A minibinder against a Nocardia ferredoxin

Target sequence (the ferredoxin, or possibly one domain of it): MYWDPLPTVRASASLRNVGWDDGRLLDPPDTYLRGMWENRDWRNVPGPFYGAQTDTCWAGRPIAPDHIVYEDGYGGELVFRQPQNARQTQRVLSAAWTDPFMAYACDGGDHWNLELIRTWWAERASLRVWIDAVDSKWSISEDPVTRDAAKGLRDFRSYLDNGLQTYLREYGFWLENHRPALPEETLPDLGD

Starting minibinder, 63 residues: MLKGYSDEEKEKIRKEYFKAADEILEELAEFFEKEGVPEEEAKRQVRRMKVIFEVFWEFILLN

Co-folded model of the target and the binder:
Amino acid sequence: MYWDPLPTVRASASLRNVGWDDGRLLDPPDTYLRGMWENRDWRNVPGPFYGAQTDTCWAGRPIAPDHIVYEDGYGGELVFRQPQNARQTQRVLSAAWTDPFMAYACDGGDHWNLELIRTWWAERASLRVWIDAVDSKWSISEDPVTRDAAKGLRDFRSYLDNGLQTYLREYGFWLENHRPALPEETLPDLGD
Amino acid sequence: MLKGYSDEEKEKIRKEYFKAADEILEELAEFFEKEGVPEEEAKRQVRRMKVIFEVFWEFILLN
């Protein structure tokens, strides 16, 4: 069942930052969620959140390791697993706050539709090739931060094979119907 | 990369690093004031950059 993170985002100034600015409340979300859709990296998984030319200098993923991976160019952040509860949303927001470019965004729901999700899903083999190539380099790095980044890519690959399709079908239903699907309702097919 | 340095030398380098970082943050704050950036926005950005300097030390330089 799809869980909408936006109510938690709107109330998030009452939540603690659980990242590197520990002991302070999160800033109002519009002060750091300023990413633009046209700047998003295509490897972000469809959903409310995405990175749009961010650079936390590899400080972001440790805050939300179940949700964020780095791309291998300049280390921009990709959201690979969308948050599905308030605690997960808090972690993604805390990671996003750390980006000095303020280039995470949470307006994916204003842009995604089922057709775009299907187009994205059709590229999953290309995404997997990229993941495998980078994992092969980063997994053998002498730097433990780089090896952890490689683990994030393996988690992304695992999610591609186990659960992501279901999430995208549920999100597609949500986008079209503005409510979660009931258990007996048929979710949209993503095709091949 | 500071792996080959003694603890004493690491601490000396750390102090020099954060002294330089503090000077950069002061310059950034002055720049925001000159450009008319609202005070609250400027403080958030200065704080965010300070955190990045701290993380860079912890995760990149020290390792």

The site on the target combined a largely nonpolar stretch, including Trp20, Ala59, Pro62, Trp97 and Pro100, with charged residues such as Asp21, Arg24 and Asp27. The starting binder lay against it with its second helix, which holds every mutated position below unless stated otherwise. Nothing here was measured in a laboratory: the structures and the effects on binding are all computed predictions. Each round was made from, and compared with, the parent, meaning the best design up to that point.

Round 1 introduced F59P, and computed binding went down. The binder's Phe59 had rested against the target's Trp20 and Pro62, whereas the proline variant could not be placed reliably on the target. Proline gives up the aromatic ring and lacks the backbone NH that a helix needs, so it may have disturbed both contact and helix.

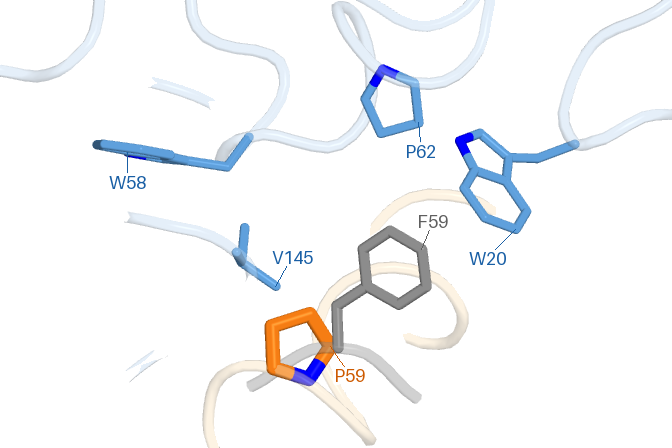
F59P near target Trp20, Trp58, Pro62 and Val145, with the old side chain in gray, the new one in orange and target residues in blue. The close-ups each come from a single predicted structure, whose polar contacts are dashed; the description keeps to bonds found in a majority of the models.

With F59V in round 2, the design was predicted to bind more weakly, again without a dependable binding arrangement. Valine is hydrophobic but short and branched, and it probably could not span the target's Trp20 and Pro62 as a flat ring had.

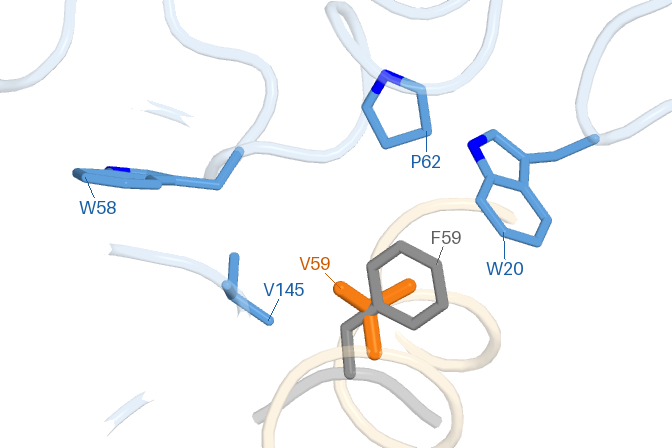
F59V beside target Trp20, Trp58, Pro62 and Val145.

Round 3 paired K3Y with E41K, and computed binding fell. The binder's Lys3, in a loop near the N terminus, had no lasting contact with the target, while its Glu41 had formed a salt bridge with target Arg34. Reversing that charge was a plausible cause, but the variant's placement was uncertain and neither mutation was tried alone.

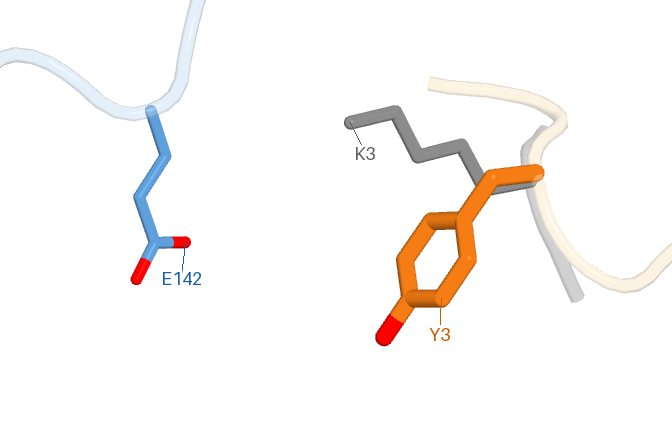
K3Y with target Glu142.

Q45D and R47Q, made together in round 4, lowered computed binding. The binder's Gln45 had hydrogen-bonded to the backbone of target Pro100, and its Arg47 had lain against Trp97 and formed a salt bridge with Asp21. Aspartate normally cannot donate a hydrogen bond, and glutamine has no charge for a salt bridge. Either loss could have mattered, and no trustworthy complex emerged to distinguish them.

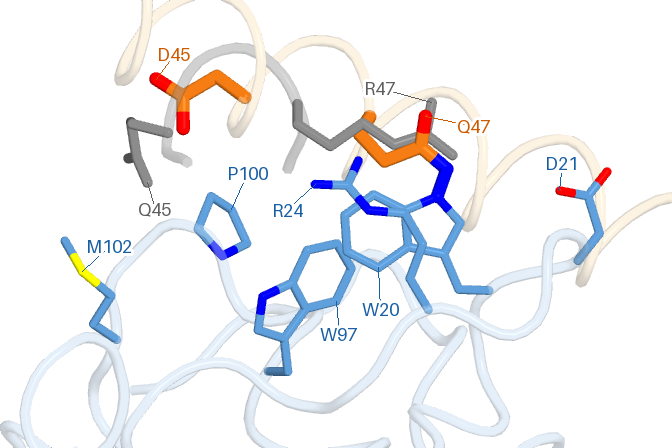
Q45D and R47Q among target Trp20, Asp21, Arg24, Trp97, Pro100 and Met102.

The R47K variant of round 5 was predicted to bind more weakly and had no well-defined position on the target. Lysine kept the positive charge that suited target Asp21, as well as the potential repulsion from nearby Arg24. Charge alone was evidently not enough, and arginine's broader end may have covered Trp97 better.

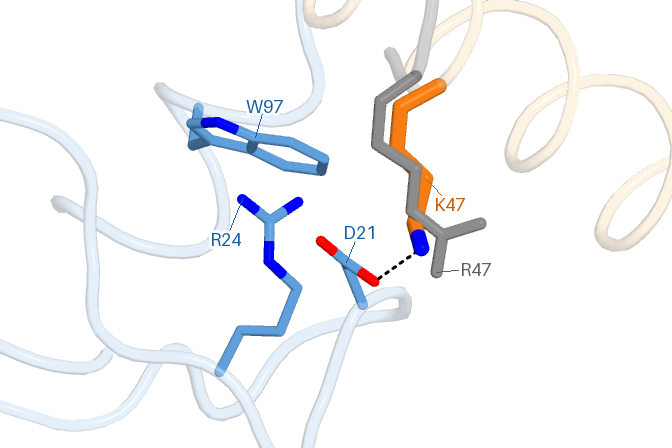
R47K with target Asp21, Arg24 and Trp97.

Round 6 tried R48I, and computed binding dropped. The binder's Arg48 had made a salt bridge with target Asp27, hydrogen-bonded to the backbone of Trp97 and run alongside the segment from Trp97 to Pro100. Isoleucine has neither that reach nor any polar group, which may be why the variant did not settle convincingly on the site.

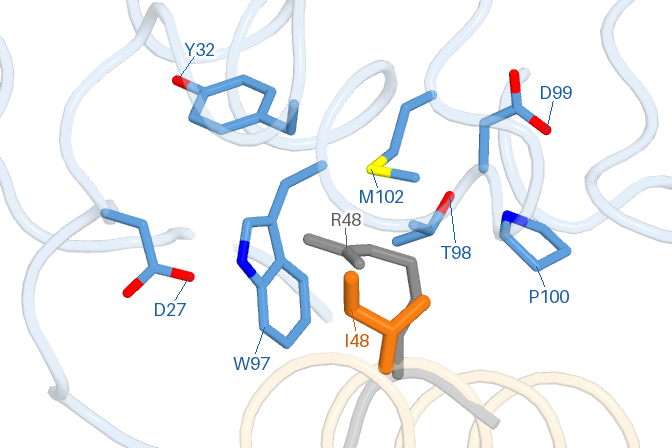
R48I with target Asp27, Tyr32, Trp97 through Pro100, and Met102.

R44K, in round 7, was also predicted to weaken binding, and left the docking uncertain. The binder's Arg44 had touched target Thr31 and formed a salt bridge with Asp27. Lysine can pair with aspartate too, so the result suggested a need for arginine's length or its flat, multiply hydrogen-bonding guanidinium group.

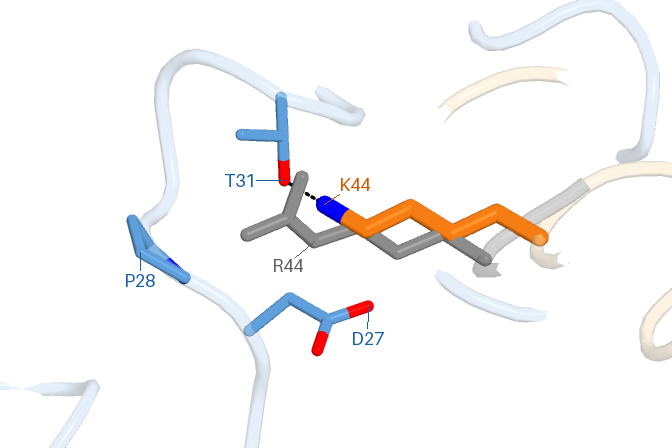
R44K beside target Asp27, Pro28 and Thr31.

In round 8, R44Y and V51Y together sent computed binding down. The first removed the charge facing target Asp27. The second put a large ring where the binder's small Val51 had fitted against target Trp20 and Trp97. Crowding there was possible, but with no reliable model of the complex the two effects could not be separated.

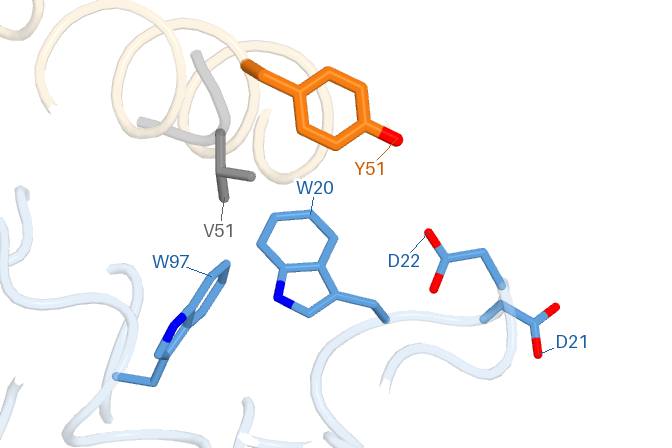
V51Y with target Trp20, Asp21, Asp22 and Trp97.

Round 9 made R44W alone, and the design was predicted to bind more weakly, with no credible placement. Tryptophan offers plenty of surface but cannot form a salt bridge with target Asp27. All the replacements at binder position 44 were thus consistent with a specific preference for arginine.

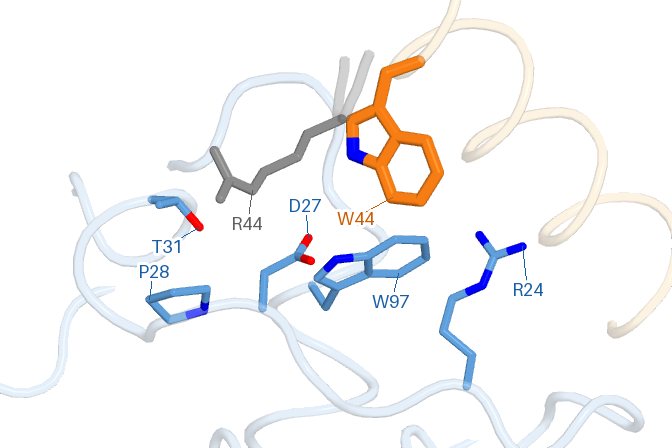
R44W with target Arg24, Asp27, Pro28, Thr31 and Trp97.

Round 10 combined F56W with F59H, and computed binding went up. The binder's Phe56 had made no steady contact, but Trp56 lay against target Cys57 and hydrogen-bonded to its backbone, something the indole NH allows and phenylalanine cannot do. His59 kept the contacts with target Trp20 and Pro62, in keeping with the idea that this position suited a flat ring.

Contacts also shifted elsewhere. Binder Ile52, Val55 and Ile60 picked up target Thr98, Pro62 and Val145 respectively, while Met49 left Pro100 and Ile52 left Thr56. The new hydrogen bond was an attractive explanation, but the gain could be credited only to the pair. Both mutations were carried into the new parent.

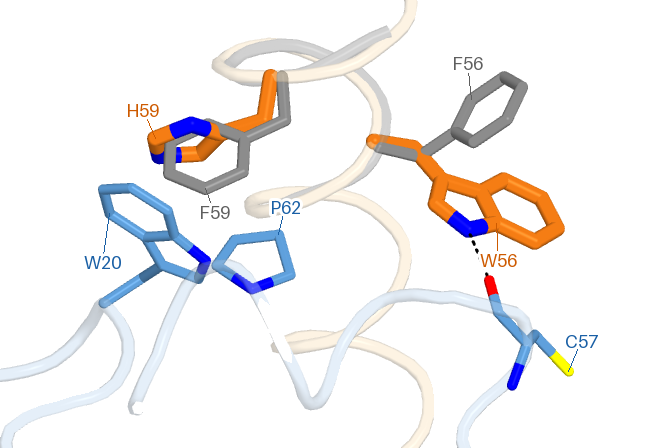
F56W and F59H with target Trp20, Cys57 and Pro62.

I52S and E58A in round 11 made computed binding fall sharply. The binder's Ile52 had been nestled against target Thr98 and Pro100, whereas its Glu58 only grazed Trp20. Shrinking a hydrophobic side chain in mid-interface to a polar serine seemed the likelier cause, although it was not tested alone and the variant could not be docked with confidence.

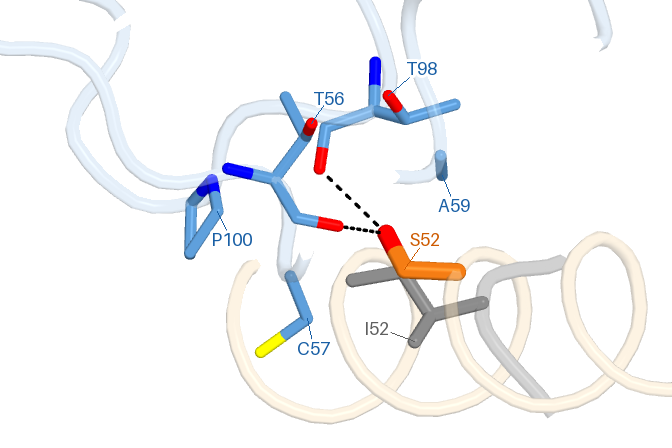
I52S with target Thr56, Cys57, Ala59, Thr98 and Pro100.

The round 12 variant, carrying R47E and R48K, was predicted to bind more weakly. Binder Glu47 still touched target Trp97 but lacked arginine's salt bridge with Asp21 and its contact with Arg24. Binder Lys48 kept the hydrogen bond to the Trp97 backbone and the contacts with Trp97 and Thr98, but no longer reached Met102.

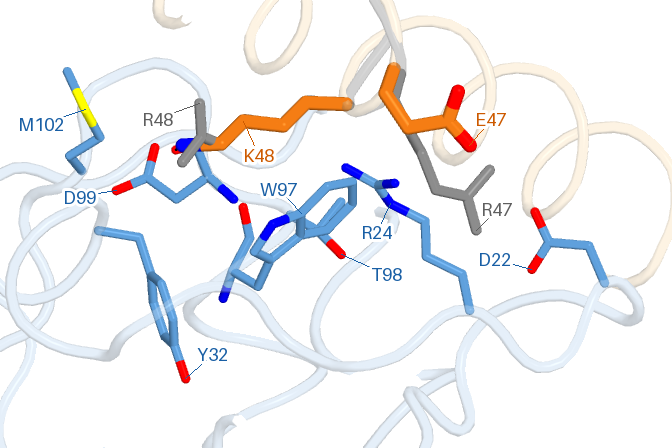
R47E and R48K with target Asp22, Arg24, Tyr32, Trp97, Thr98, Asp99 and Met102.

Round 13 took R47E by itself, and computed binding was essentially unchanged, so the parent stayed. Binder Glu47 remained against target Trp97 and traded a like-charge neighbor in Arg24 for one in Asp21, while binder Ile52 lost touch with Thr98. The Asp21 salt bridge therefore appeared dispensable in this parent. The comparison also pointed to R48K, at least alongside Glu47, as the source of the previous round's decline.

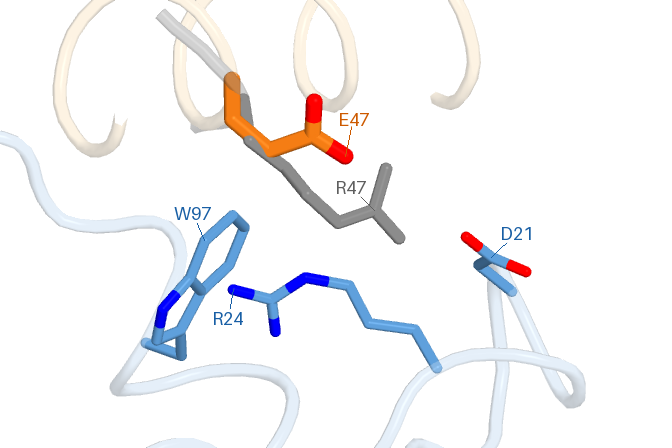
R47E with target Asp21, Arg24 and Trp97.

M1N and E54I, in round 14, left computed binding about level and were not kept. In the binder's N-terminal loop, Asn1 lost the contact that Met1 had made with target Pro144. Binder Ile54 sat against target Trp20, where Glu54 had only brushed Trp20 and Asp21. A nonpolar contact lost and another gained may have canceled, or neither may have mattered much.

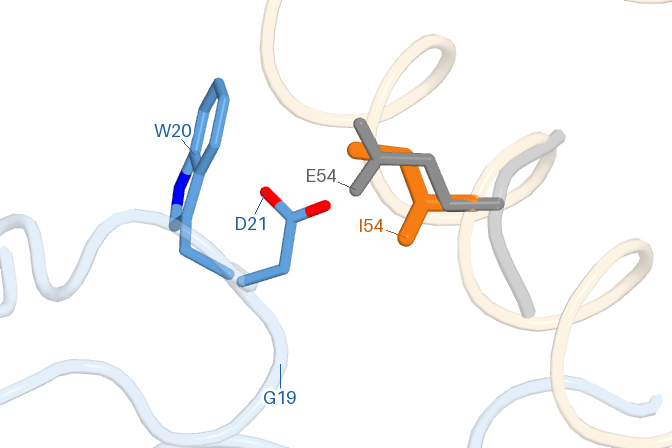
E54I beside target Gly19, Trp20 and Asp21.

Round 15 introduced I60Y, and the design was predicted to bind more tightly. The binder's Ile60 had touched only target Val145. Tyr60 kept that contact, extended to Trp58 and Pro62, and hydrogen-bonded to the Trp58 backbone. Binder His59 also gained a hydrogen bond to target Asp148. A ring with a polar tip apparently suited this nonpolar patch with its accessible backbone, and Tyr60 joined the parent.

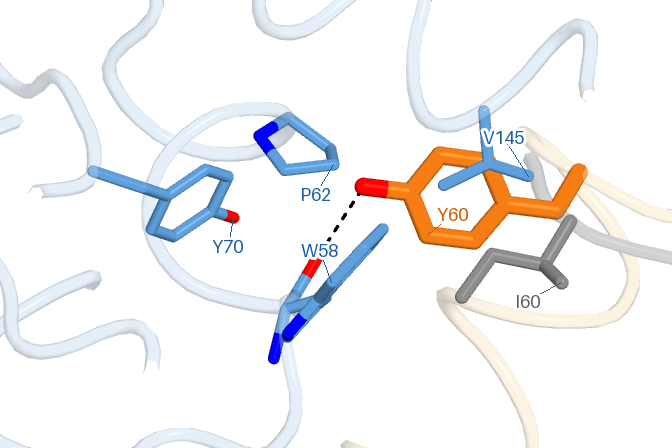
I60Y with target Trp58, Pro62, Tyr70 and Val145.

Computed binding rose with R47L in round 16. In this parent, binder Arg47 lay against target Trp20 and Trp97 and close to the positive Arg24, with no salt bridge to Asp21. Leu47 rested against Trp97 and Arg24, and binder Arg44 regained its salt bridge with Asp27. Leucine probably covered the tryptophan without the repulsion that arginine, lysine or glutamate would meet between Asp21 and Arg24. The earlier glutamine was uncharged too, but it was polar and came with another mutation in a different parent. Leu47 was carried forward.

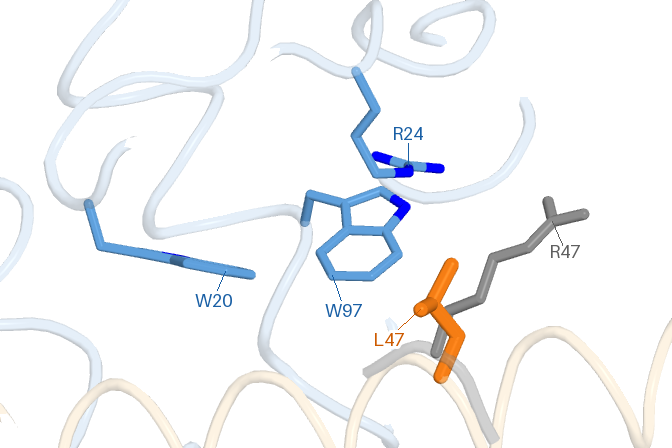
R47L with target Trp20, Arg24 and Trp97.

Y60H in round 17 made no appreciable difference to computed binding, and the parent was retained. Binder His60 preserved the hydrogen bond to the target's Trp58 backbone and the contact with Val145. It gave up the packing against Trp58 and Pro62, and binder Ile52 lost Cys57 and Thr98. That these losses cost so little suggested the hydrogen bond mattered more than the size of the ring.

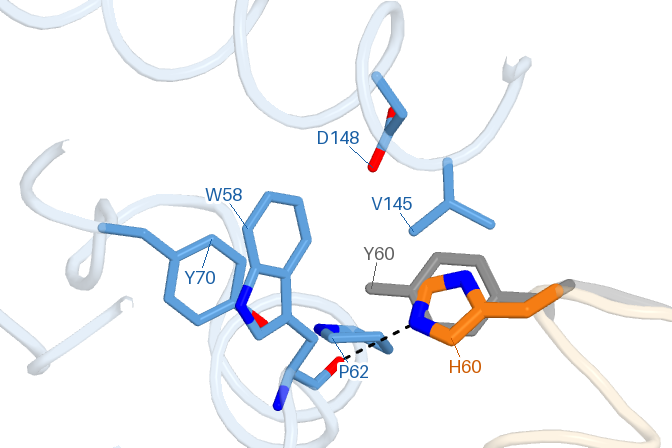
Y60H with target Trp58, Pro62, Tyr70, Val145 and Asp148.

The best design overall was the round 16 variant, carrying R47L, F56W, F59H and I60Y. It was predicted to bind far more tightly than the starting design, and its interface was modelled with confidence.

Final sequence: MLKGYSDEEKEKIRKEYFKAADEILEELAEFFEKEGVPEEEAKRQVLRMKVIFEVWWEHYLLN

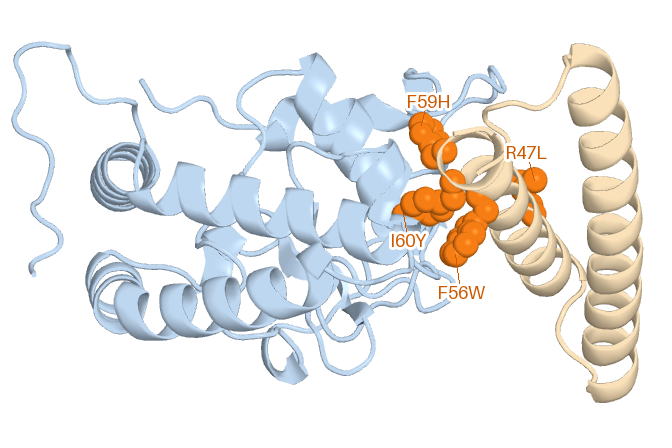
The final complex, with the target in pale blue, the binder in pale orange and the side chains that differ from the start as orange spheres.

For this target, the predictions favored a helix with arginines at one end of its binding face, hydrophobic residues in the middle and hydrogen-bonding rings at the other end. Binder Arg44 paired with target Asp27, and Arg48 followed Trp97, Thr98 and Met102 while bonding to the Trp97 backbone. Leucine was the best residue tried at binder position 47, between target Arg24 and Trp97. Binder Val51, Ile52 and Val55 supplied the nonpolar center, and Gln45 bonded to the backbone of target Pro100, although none of these was changed on its own. The favored rings were Trp56 against the target's Cys57 backbone, histidine at 59 over Pro62 (tested only together with Trp56), and tyrosine or histidine at 60 against the Trp58 backbone.

The predictions argued against replacing Arg44 or Arg48, even with lysine, against lysine at 47, and against proline or valine at 59. On the weaker evidence of paired mutations, they also discouraged a small polar residue at 52, a bulky one at 51, aspartate at 45 and a positive charge at 41.